# Mutational analysis of a nanobody designed against a ParE-like toxin

The target is a bacterial ParE-like toxin domain-containing protein.

Target sequence: MKIRRSASFFKDYKNLPAQIQIRADKQLLSLVENPKHPSLRIKKLRGTDIFEIRVTQGYRLTFKIEKEFLILRRIGTHDLLKQEGRR

Starting nanobody, numbered sequentially: QVQLQESGGGLVQAGGSLRLSCAASGRTFSLLDMGWYRQAPGKEREFVATISTSGSTLYADSVKGRFTISRDNAKNTVYLQMNSLKPEDTAVYYCAALLNLLGSTPSRDEARVFYWGQGTQVTVSS

Computed backbone of the complex, before any changes:
Amino acid sequence: MKIRRSASFFKDYKNLPAQIQIRADKQLLSLVENPKHPSLRIKKLRGTDIFEIRVTQGYRLTFKIEKEFLILRRIGTHDLLKQEGRR
Amino acid sequence: QVQLQESGGGLVQAGGSLRLSCAASGRTFSLLDMGWYRQAPGKEREFVATISTSGSTLYADSVKGRFTISRDNAKNTVYLQMNSLKPEDTAVYYCAALLNLLGSTPSRDEARVFYWGQGTQVTVSS
């Protein structure tokens, strides 16, 4: 599984507090090692090919899977990510 | 879990060269930035070099031009080529695995270190 970052993800990530960045890194590593880990709270956004995982209580990360790639889309507060499923 | 094992340390004369290796276990090596830190007796551990998953590098000013970090993802191994060694390079050298998902800019921030090796001694005699 290879990881690819969208331009939007890159911008989102760089604007996060450092402790949230570190937590996101740990959650992404867990996703690759064990996608069923309960802390991930992985779900598929209704009507889309987009998945979401929990980073913290207030932060979420979205991604897609295309062939061998895990494509990181957005990271931010759950309110800011509400429109991921509309795009 | 990742485990890190350093090798290649030893005694060398000033001006000499050493190549350190760090073998990583586990399936996630290709997702991790890798680095080297060092600690001399009575001093705090200090940053030496990091290399991102894409191969971008960052060096401490004290080693820039003399040390080269590299990685071989097929062998799950990171290397530190140390040339023009000085007595002040004497330290225990630690391999480190870091989480830095962006990969575009390697980090020297020790708070990002996720796993540490056990260390290998490098001694540079005058």

All structures and binding outcomes described here are computed, and none has been measured.

## 1. Binder position 101

Alanine in place of Leu101 leaves predicted binding about the same, so the starting design remains the running best. This CDR3 residue gives up packing against target Tyr13, Asp25 and Leu28, but keeps its backbone hydrogen bond to Arg5 and adds one to Asp25, which may compensate.

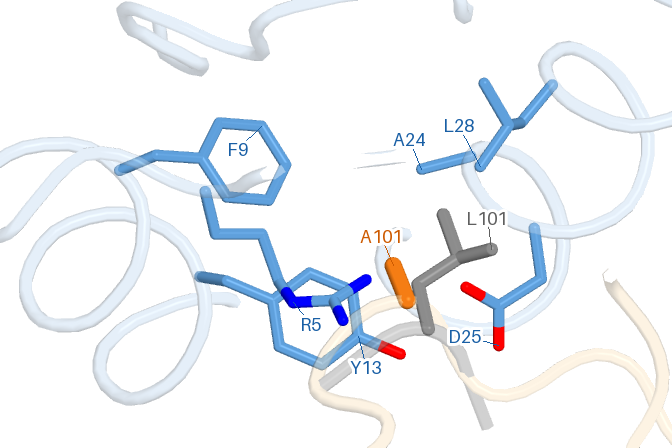
Alanine (orange) in place of Leu101 (gray), with target residues including Arg5, Tyr13, Asp25 and Leu28 in blue. The close-ups each come from a single predicted structure, whose polar contacts are dashed; only those that persist from model to model count as bonds in the text.

## 2. Binder positions 31, 99 and 101

With alanine in place of Leu31, histidine in place of Leu99 and glutamate in place of Leu101, the modelled interface deteriorates sharply. No reliable complex emerges. The original leucines touch target residues including Ile3, Tyr13, Lys26 and Val32, so lost nonpolar contact is plausible, though no single mutation can be blamed.

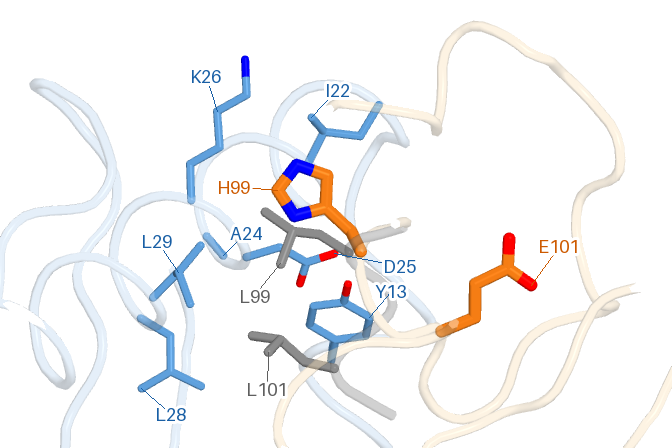
Histidine and glutamate in place of Leu99 and Leu101, overlaid on the earlier pose beside target Tyr13, Asp25 and Lys26.

## 3. Binder position 101

Lysine in place of Leu101 gives a poorer predicted binder. Its placement is uncertain, but a charged amine probably suits the surface of target Tyr13 and Leu28 less well than leucine does, even with Asp25 nearby.

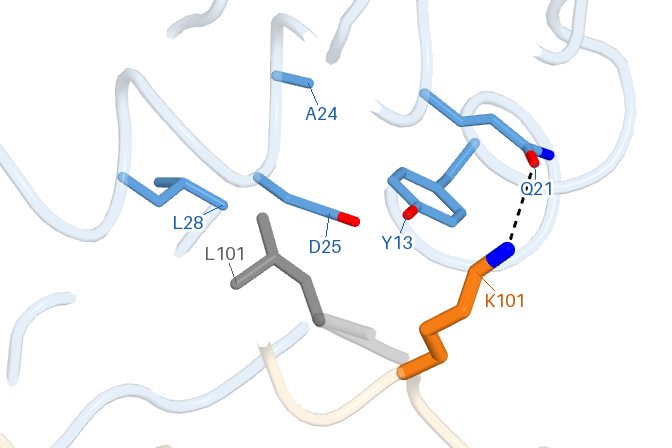
Lysine in place of Leu101, with target Tyr13, Asp25 and Leu28.

## 4. Binder position 101

Isoleucine in place of Leu101 is expected to make little difference and is not retained. The backbone hydrogen bond moves from target Arg5 to Asp25, and contact with Leu29 replaces that with Tyr13 and Leu28, apparently an even exchange.

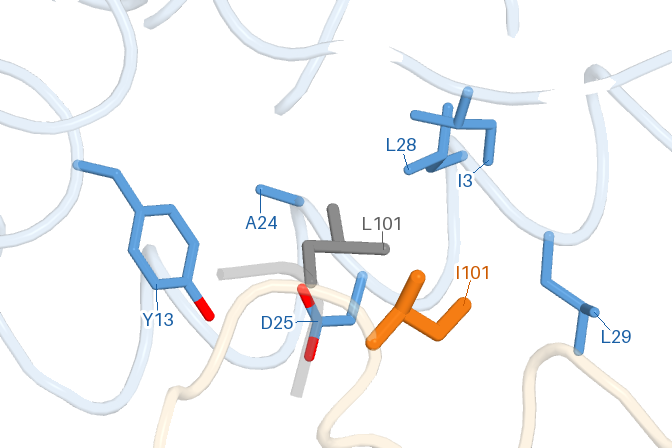
Isoleucine in place of Leu101, with target Tyr13, Asp25, Leu28 and Leu29.

## 5. Binder position 101

Aspartate in place of Leu101 is expected to hurt greatly. The nanobody has no dependable pose. Because leucine lies against target Asp25, a carboxylate here would probably suffer both repulsion and the cost of leaving water.

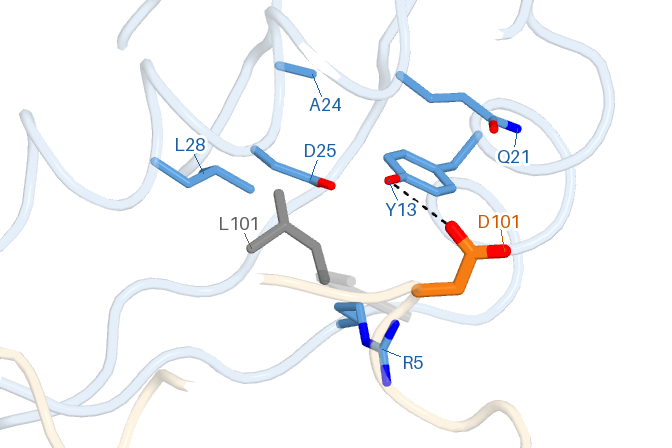
Aspartate in place of Leu101, with target Arg5, Tyr13 and Asp25.

## 6. Binder positions 101, 102 and 104

Alanine in place of Leu101, tyrosine in place of Leu102 and leucine in place of Ser104 yield a better predicted binder, which becomes the running best. Ala101 touches target Phe9, Tyr13 and Asp25, with backbone hydrogen bonds to Arg5 and Asp25. Tyr102 keeps the contacts with target Arg5, Phe10 and Tyr13 but loses Lys14, while Leu104 reaches Phe10 where serine had no steady partner.

Elsewhere, binder Asn100 gains a backbone bond to target Arg5, and binder Thr28 and Leu32 lose their packing. Fuller coverage of the target's aromatic patch may explain the net gain, which belongs to the mutations jointly.

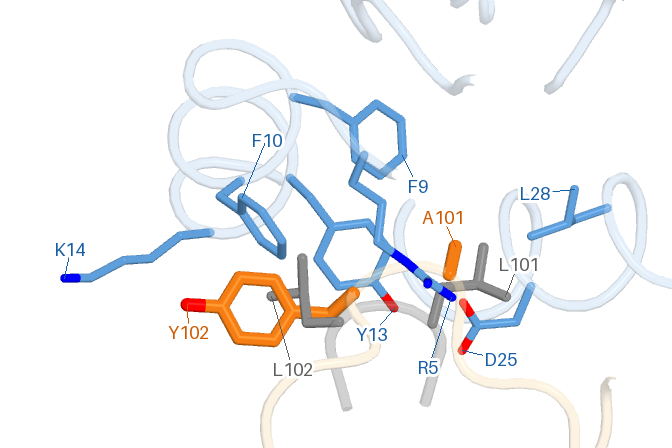
Alanine and tyrosine in place of Leu101 and Leu102, with target Arg5, Phe9, Phe10 and Tyr13.

## 7. Binder position 112

The modelled interface deteriorates severely with proline in place of Arg112. Arginine forms a salt bridge with target Asp25, hydrogen bonds to Tyr13 and Gln21, and rests against Ile22. Proline cannot supply those polar interactions and may distort CDR3, and the variant cannot be placed reliably.

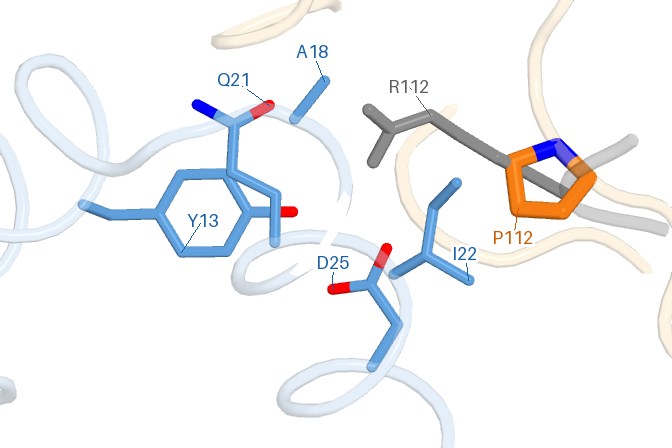
Proline in place of Arg112, overlaid on the earlier pose beside target Tyr13, Gln21, Ile22 and Asp25.

## 8. Binder positions 30, 102 and 103

Tryptophan in place of Ser30, serine in place of Tyr102 and aspartate in place of Gly103 produce a much poorer predicted binder, without a settled pose. Ser30 has no steady contact and Gly103 only grazes target Arg5. Removing the ring that meets target Phe10 and Tyr13 is one possible cause, but added bulk or lost glycine flexibility could contribute.

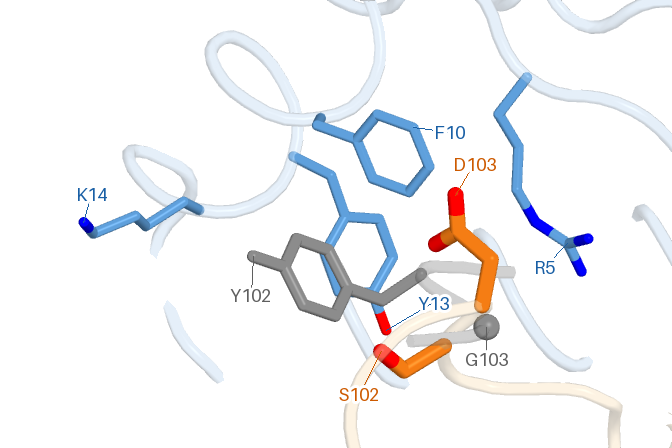
Serine and aspartate in place of Tyr102 and Gly103, overlaid on the earlier pose beside target Arg5, Phe10 and Tyr13.

## 9. Binder position 56

With isoleucine in place of Ser56, the modelled interface improves, and the mutation is carried forward. Neither residue at this CDR2 position touches the target consistently. Binder Leu99 gains contact with target Ile3, but the contacts offer no direct explanation.

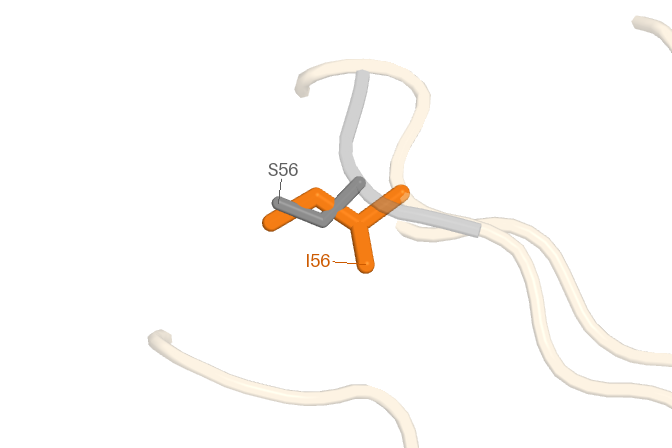
Isoleucine in place of Ser56, with no target residue close enough to draw.

## 10. Binder positions 99, 100 and 102

Tyrosine in place of both Leu99 and Asn100, with leucine in place of Tyr102, is expected to hurt substantially. The resulting complex is ill defined. In the running best, Leu99 nestles against target Ile3, Leu28 and Leu29, while the backbones of Asn100 and Tyr102 bond to target Arg5. The new rings may crowd this stretch.

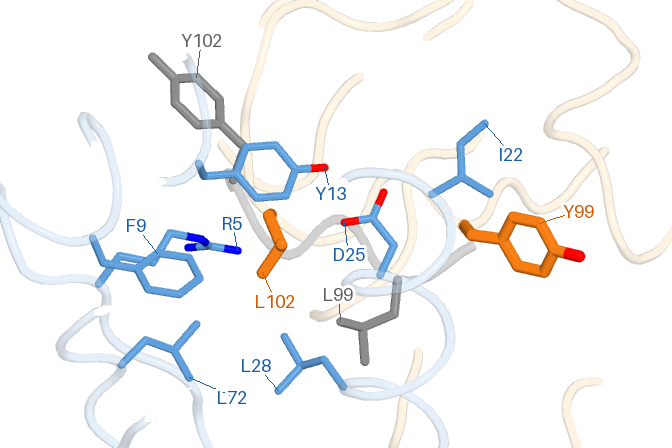
Leucine in place of Tyr102 and tyrosine in place of Leu99, with target Arg5, Tyr13 and Leu28.

## 11. Binder position 102

On its own, leucine in place of Tyr102 makes a poorer predicted binder. It retains the contacts with target Arg5, Phe10 and Tyr13 and regains Lys14, but packing is lost between binder Leu99 and target Ile3, and between binder Ala101 and target Asp25. This reversion suggests that tyrosine seats the loop better against the aromatic patch.

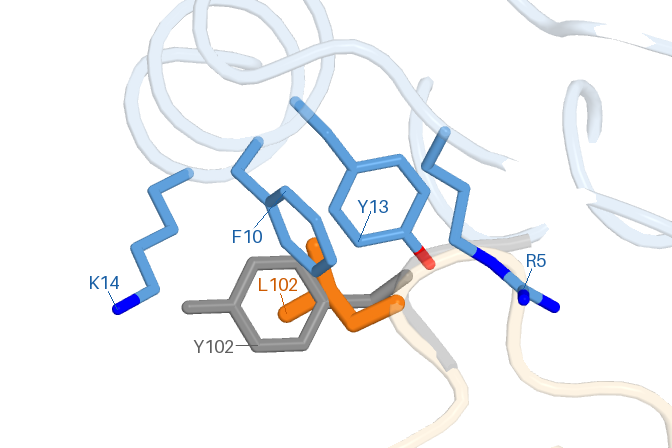
Leucine in place of Tyr102, with target Arg5, Phe10, Tyr13 and Lys14.

## 12. Binder positions 31, 99 and 104

Given glutamate in place of Leu31, isoleucine in place of Leu99 and proline in place of Leu104, the modelled interface deteriorates markedly. Glu31 trades nonpolar contact with target Ile3 and Val32 for contact with Lys2 and a hydrogen bond to the Ile3 backbone. Ile99 exchanges target Ile3 for Asp25, Pro104 leaves target Phe10, and binder Tyr102 loses its bond to target Arg5. The new polar contact seems insufficient to repay these combined losses.

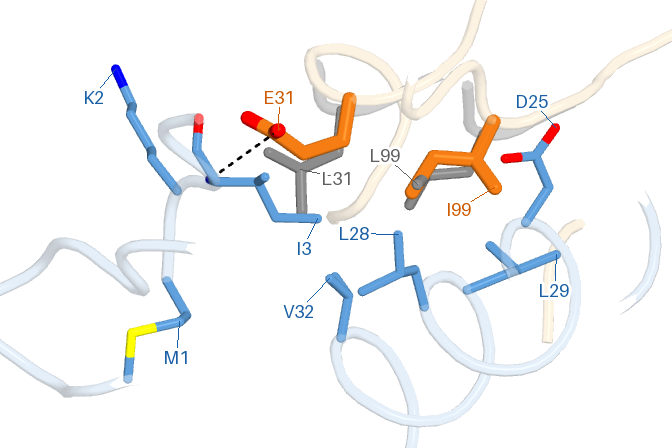
Isoleucine and glutamate in place of Leu99 and Leu31, with target Lys2, Ile3, Leu28 and Val32.

## 13. Binder position 102

Valine in place of Tyr102 results in a far poorer predicted binder. Its target partners are unchanged, but binder Asn100, Ala101 and Leu99 lose their respective links to target Arg5, Phe9 and Ile3. A short, β-branched side chain may reach the aromatic patch only by displacing its neighbours.

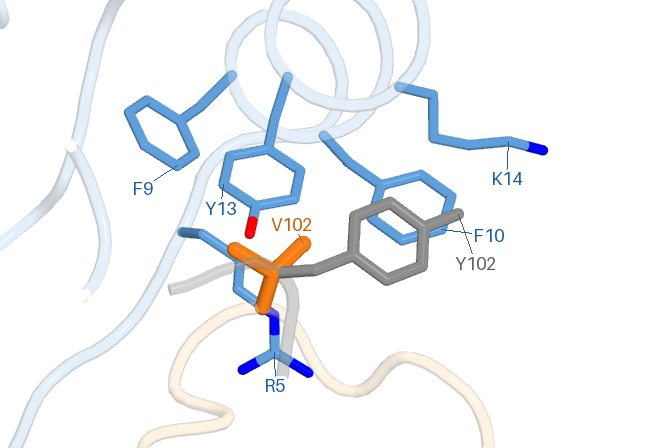
Valine in place of Tyr102, with target Arg5, Phe9, Phe10 and Tyr13.

## 14. Binder positions 99, 104 and 114

Asparagine in place of Leu99, serine in place of Leu104 and alanine in place of Phe114 are together expected to hurt badly. No trustworthy pose results. The replaced side chains cover target residues including Ile3, Phe10, Leu28 and Leu29, so lost hydrophobic contact is a likely cause, although the individual effects are unresolved.

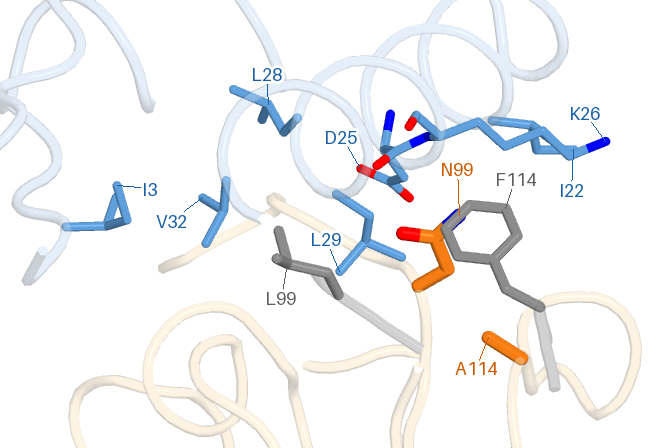
Asparagine and alanine in place of Leu99 and Phe114, with target Ile3, Lys26, Leu28 and Leu29.

## 15. Binder position 31

The modelled interface holds steady with phenylalanine in place of Leu31, and the running best keeps leucine. The ring preserves this CDR1 position's contacts with target Ile3 and Val32 and adds Met1, while binder Leu99 loses target Ile3. Extra nonpolar bulk appears to be tolerated without benefit.

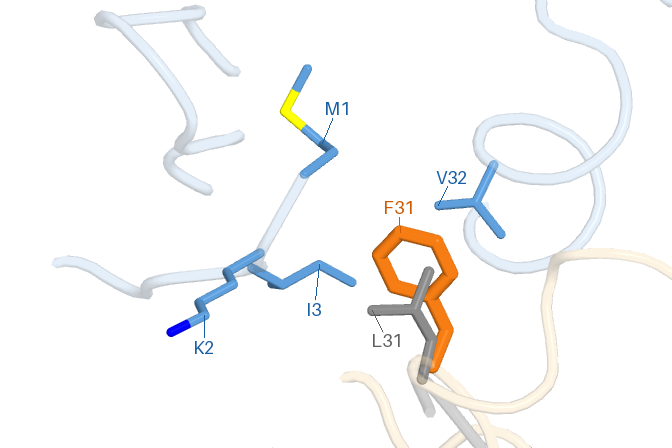
Phenylalanine in place of Leu31, with target Met1, Ile3 and Val32.

## 16. Binder position 114

Alanine in place of Phe114 gives a far better predicted binder and the new running best. Phenylalanine lies against target Asp25, Lys26 and Leu29, whereas alanine merely brushes Leu29. Binder Ala101 also loses target Phe9. These losses do not explain the gain, although removing the ring may relieve crowding. The result suggests that variant 14 suffers from its other mutations or from the combination.

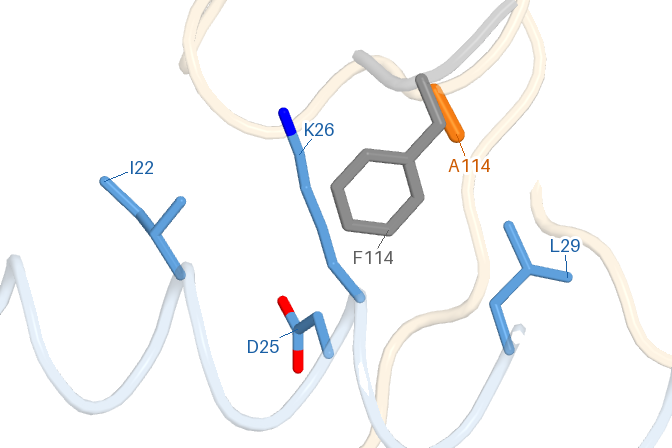
Alanine in place of Phe114, with target Ile22, Asp25, Lys26 and Leu29.

## 17. Binder positions 34, 58 and 100

With leucine in place of Met34, valine in place of Leu58 and tryptophan in place of Asn100, the modelled interface deteriorates greatly, leaving the pose in doubt. Of the original residues, only Asn100 steadily engages the target, through a backbone bond to Arg5. A bulky indole might disturb that geometry, but indirect effects of the other mutations remain possible.

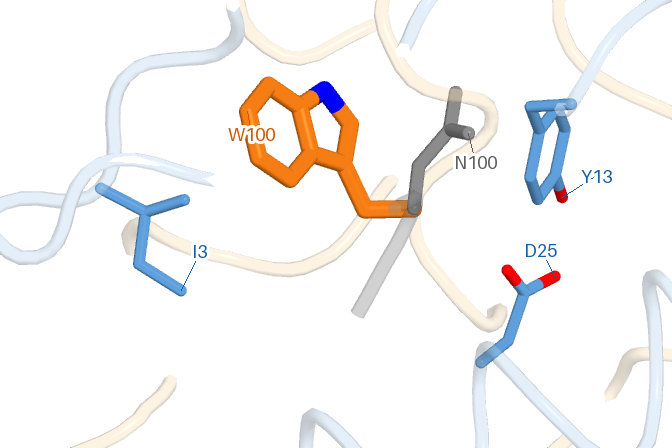
Tryptophan in place of Asn100, with target Ile3, Tyr13 and Asp25.

## 18. Binder position 112

Threonine in place of Arg112 is expected to hurt severely, and no convincing complex forms. Threonine is uncharged and probably too short to link target Tyr13, Gln21 and Asp25. Together with variant 7, this points to the loss of arginine's interactions more than to any peculiarity of proline.

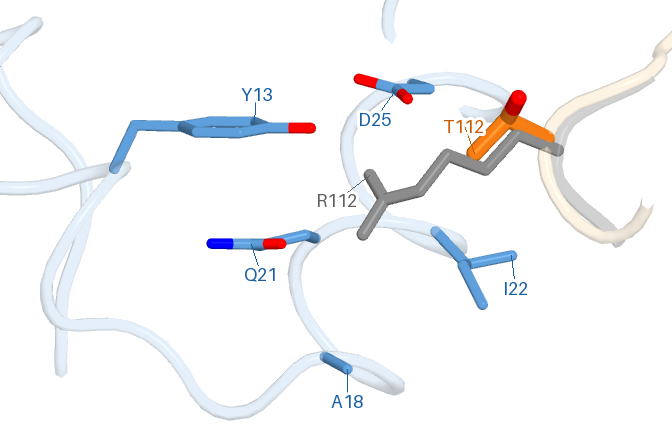
Threonine in place of Arg112, overlaid on the earlier pose beside target Tyr13, Gln21 and Asp25.

## 19. Binder positions 101, 102 and 104

The variant with valine in place of Ala101, leucine in place of Tyr102 and arginine in place of Leu104 is a much poorer predicted binder. Val101 only skims target Asp25 and Leu28, Leu102 retains just target Tyr13, and Arg104 has no steady partner. The backbone bonds from binder residues 100–102 to target Arg5 disappear. New CDR1 contacts with target Val32 and Glu33 apparently cannot compensate.

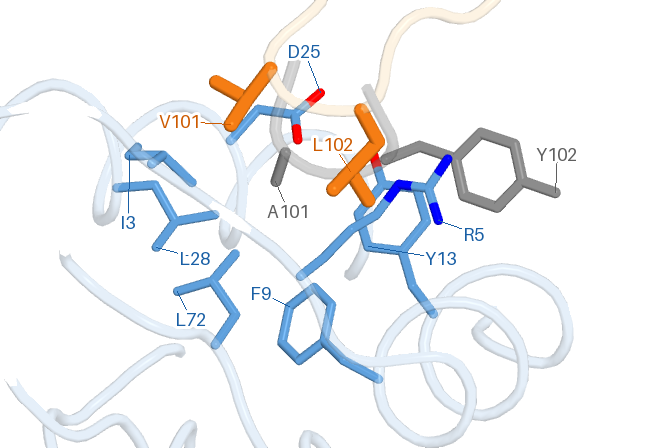
Valine and leucine in place of Ala101 and Tyr102, with target Arg5, Tyr13, Asp25 and Leu28.

## The resulting design and the target's preferences

The best design overall is variant 16, a far better predicted binder than the starting nanobody. It carries isoleucine in place of Ser56, alanine in place of Leu101, tyrosine in place of Leu102, leucine in place of Ser104 and alanine in place of Phe114.

Final sequence: QVQLQESGGGLVQAGGSLRLSCAASGRTFSLLDMGWYRQAPGKEREFVATISTSGITLYADSVKGRFTISRDNAKNTVYLQMNSLKPEDTAVYYCAALLNAYGLTPSRDEARVAYWGQGTQVTVSS

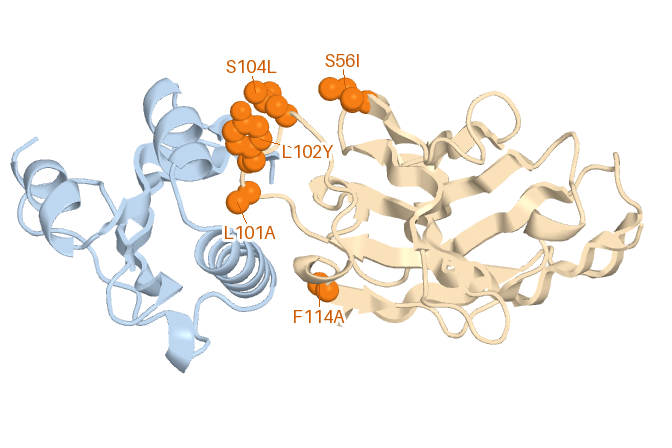
The final complex, with the target pale blue, the binder pale orange and side chains that differ from the start as orange spheres.

The predictions favor an interface carried mainly by CDR3, with the backbone of binder residues 100–102 hydrogen bonded to target Arg5, and binder Arg112 paired with target Asp25. Against target Phe10 and Tyr13, they prefer tyrosine at binder position 102 to leucine or valine, accompanied by Leu104, whose separate contribution is untested. Position 101 suits an uncharged aliphatic residue, and alanine suffices.

Nonpolar side chains at binder positions 31 and 99 cover target Ile3, Leu28, Leu29 and Val32, while binder Tyr115 meets target Leu29 and hydrogen bonds to Glu33. Alanine at binder position 114 and isoleucine at 56 are also favored, for reasons the contacts leave open. The predictions disfavor charge at 101, replacement of Arg112, and combinations that strip the hydrophobic contacts or pull CDR3 away from target Arg5.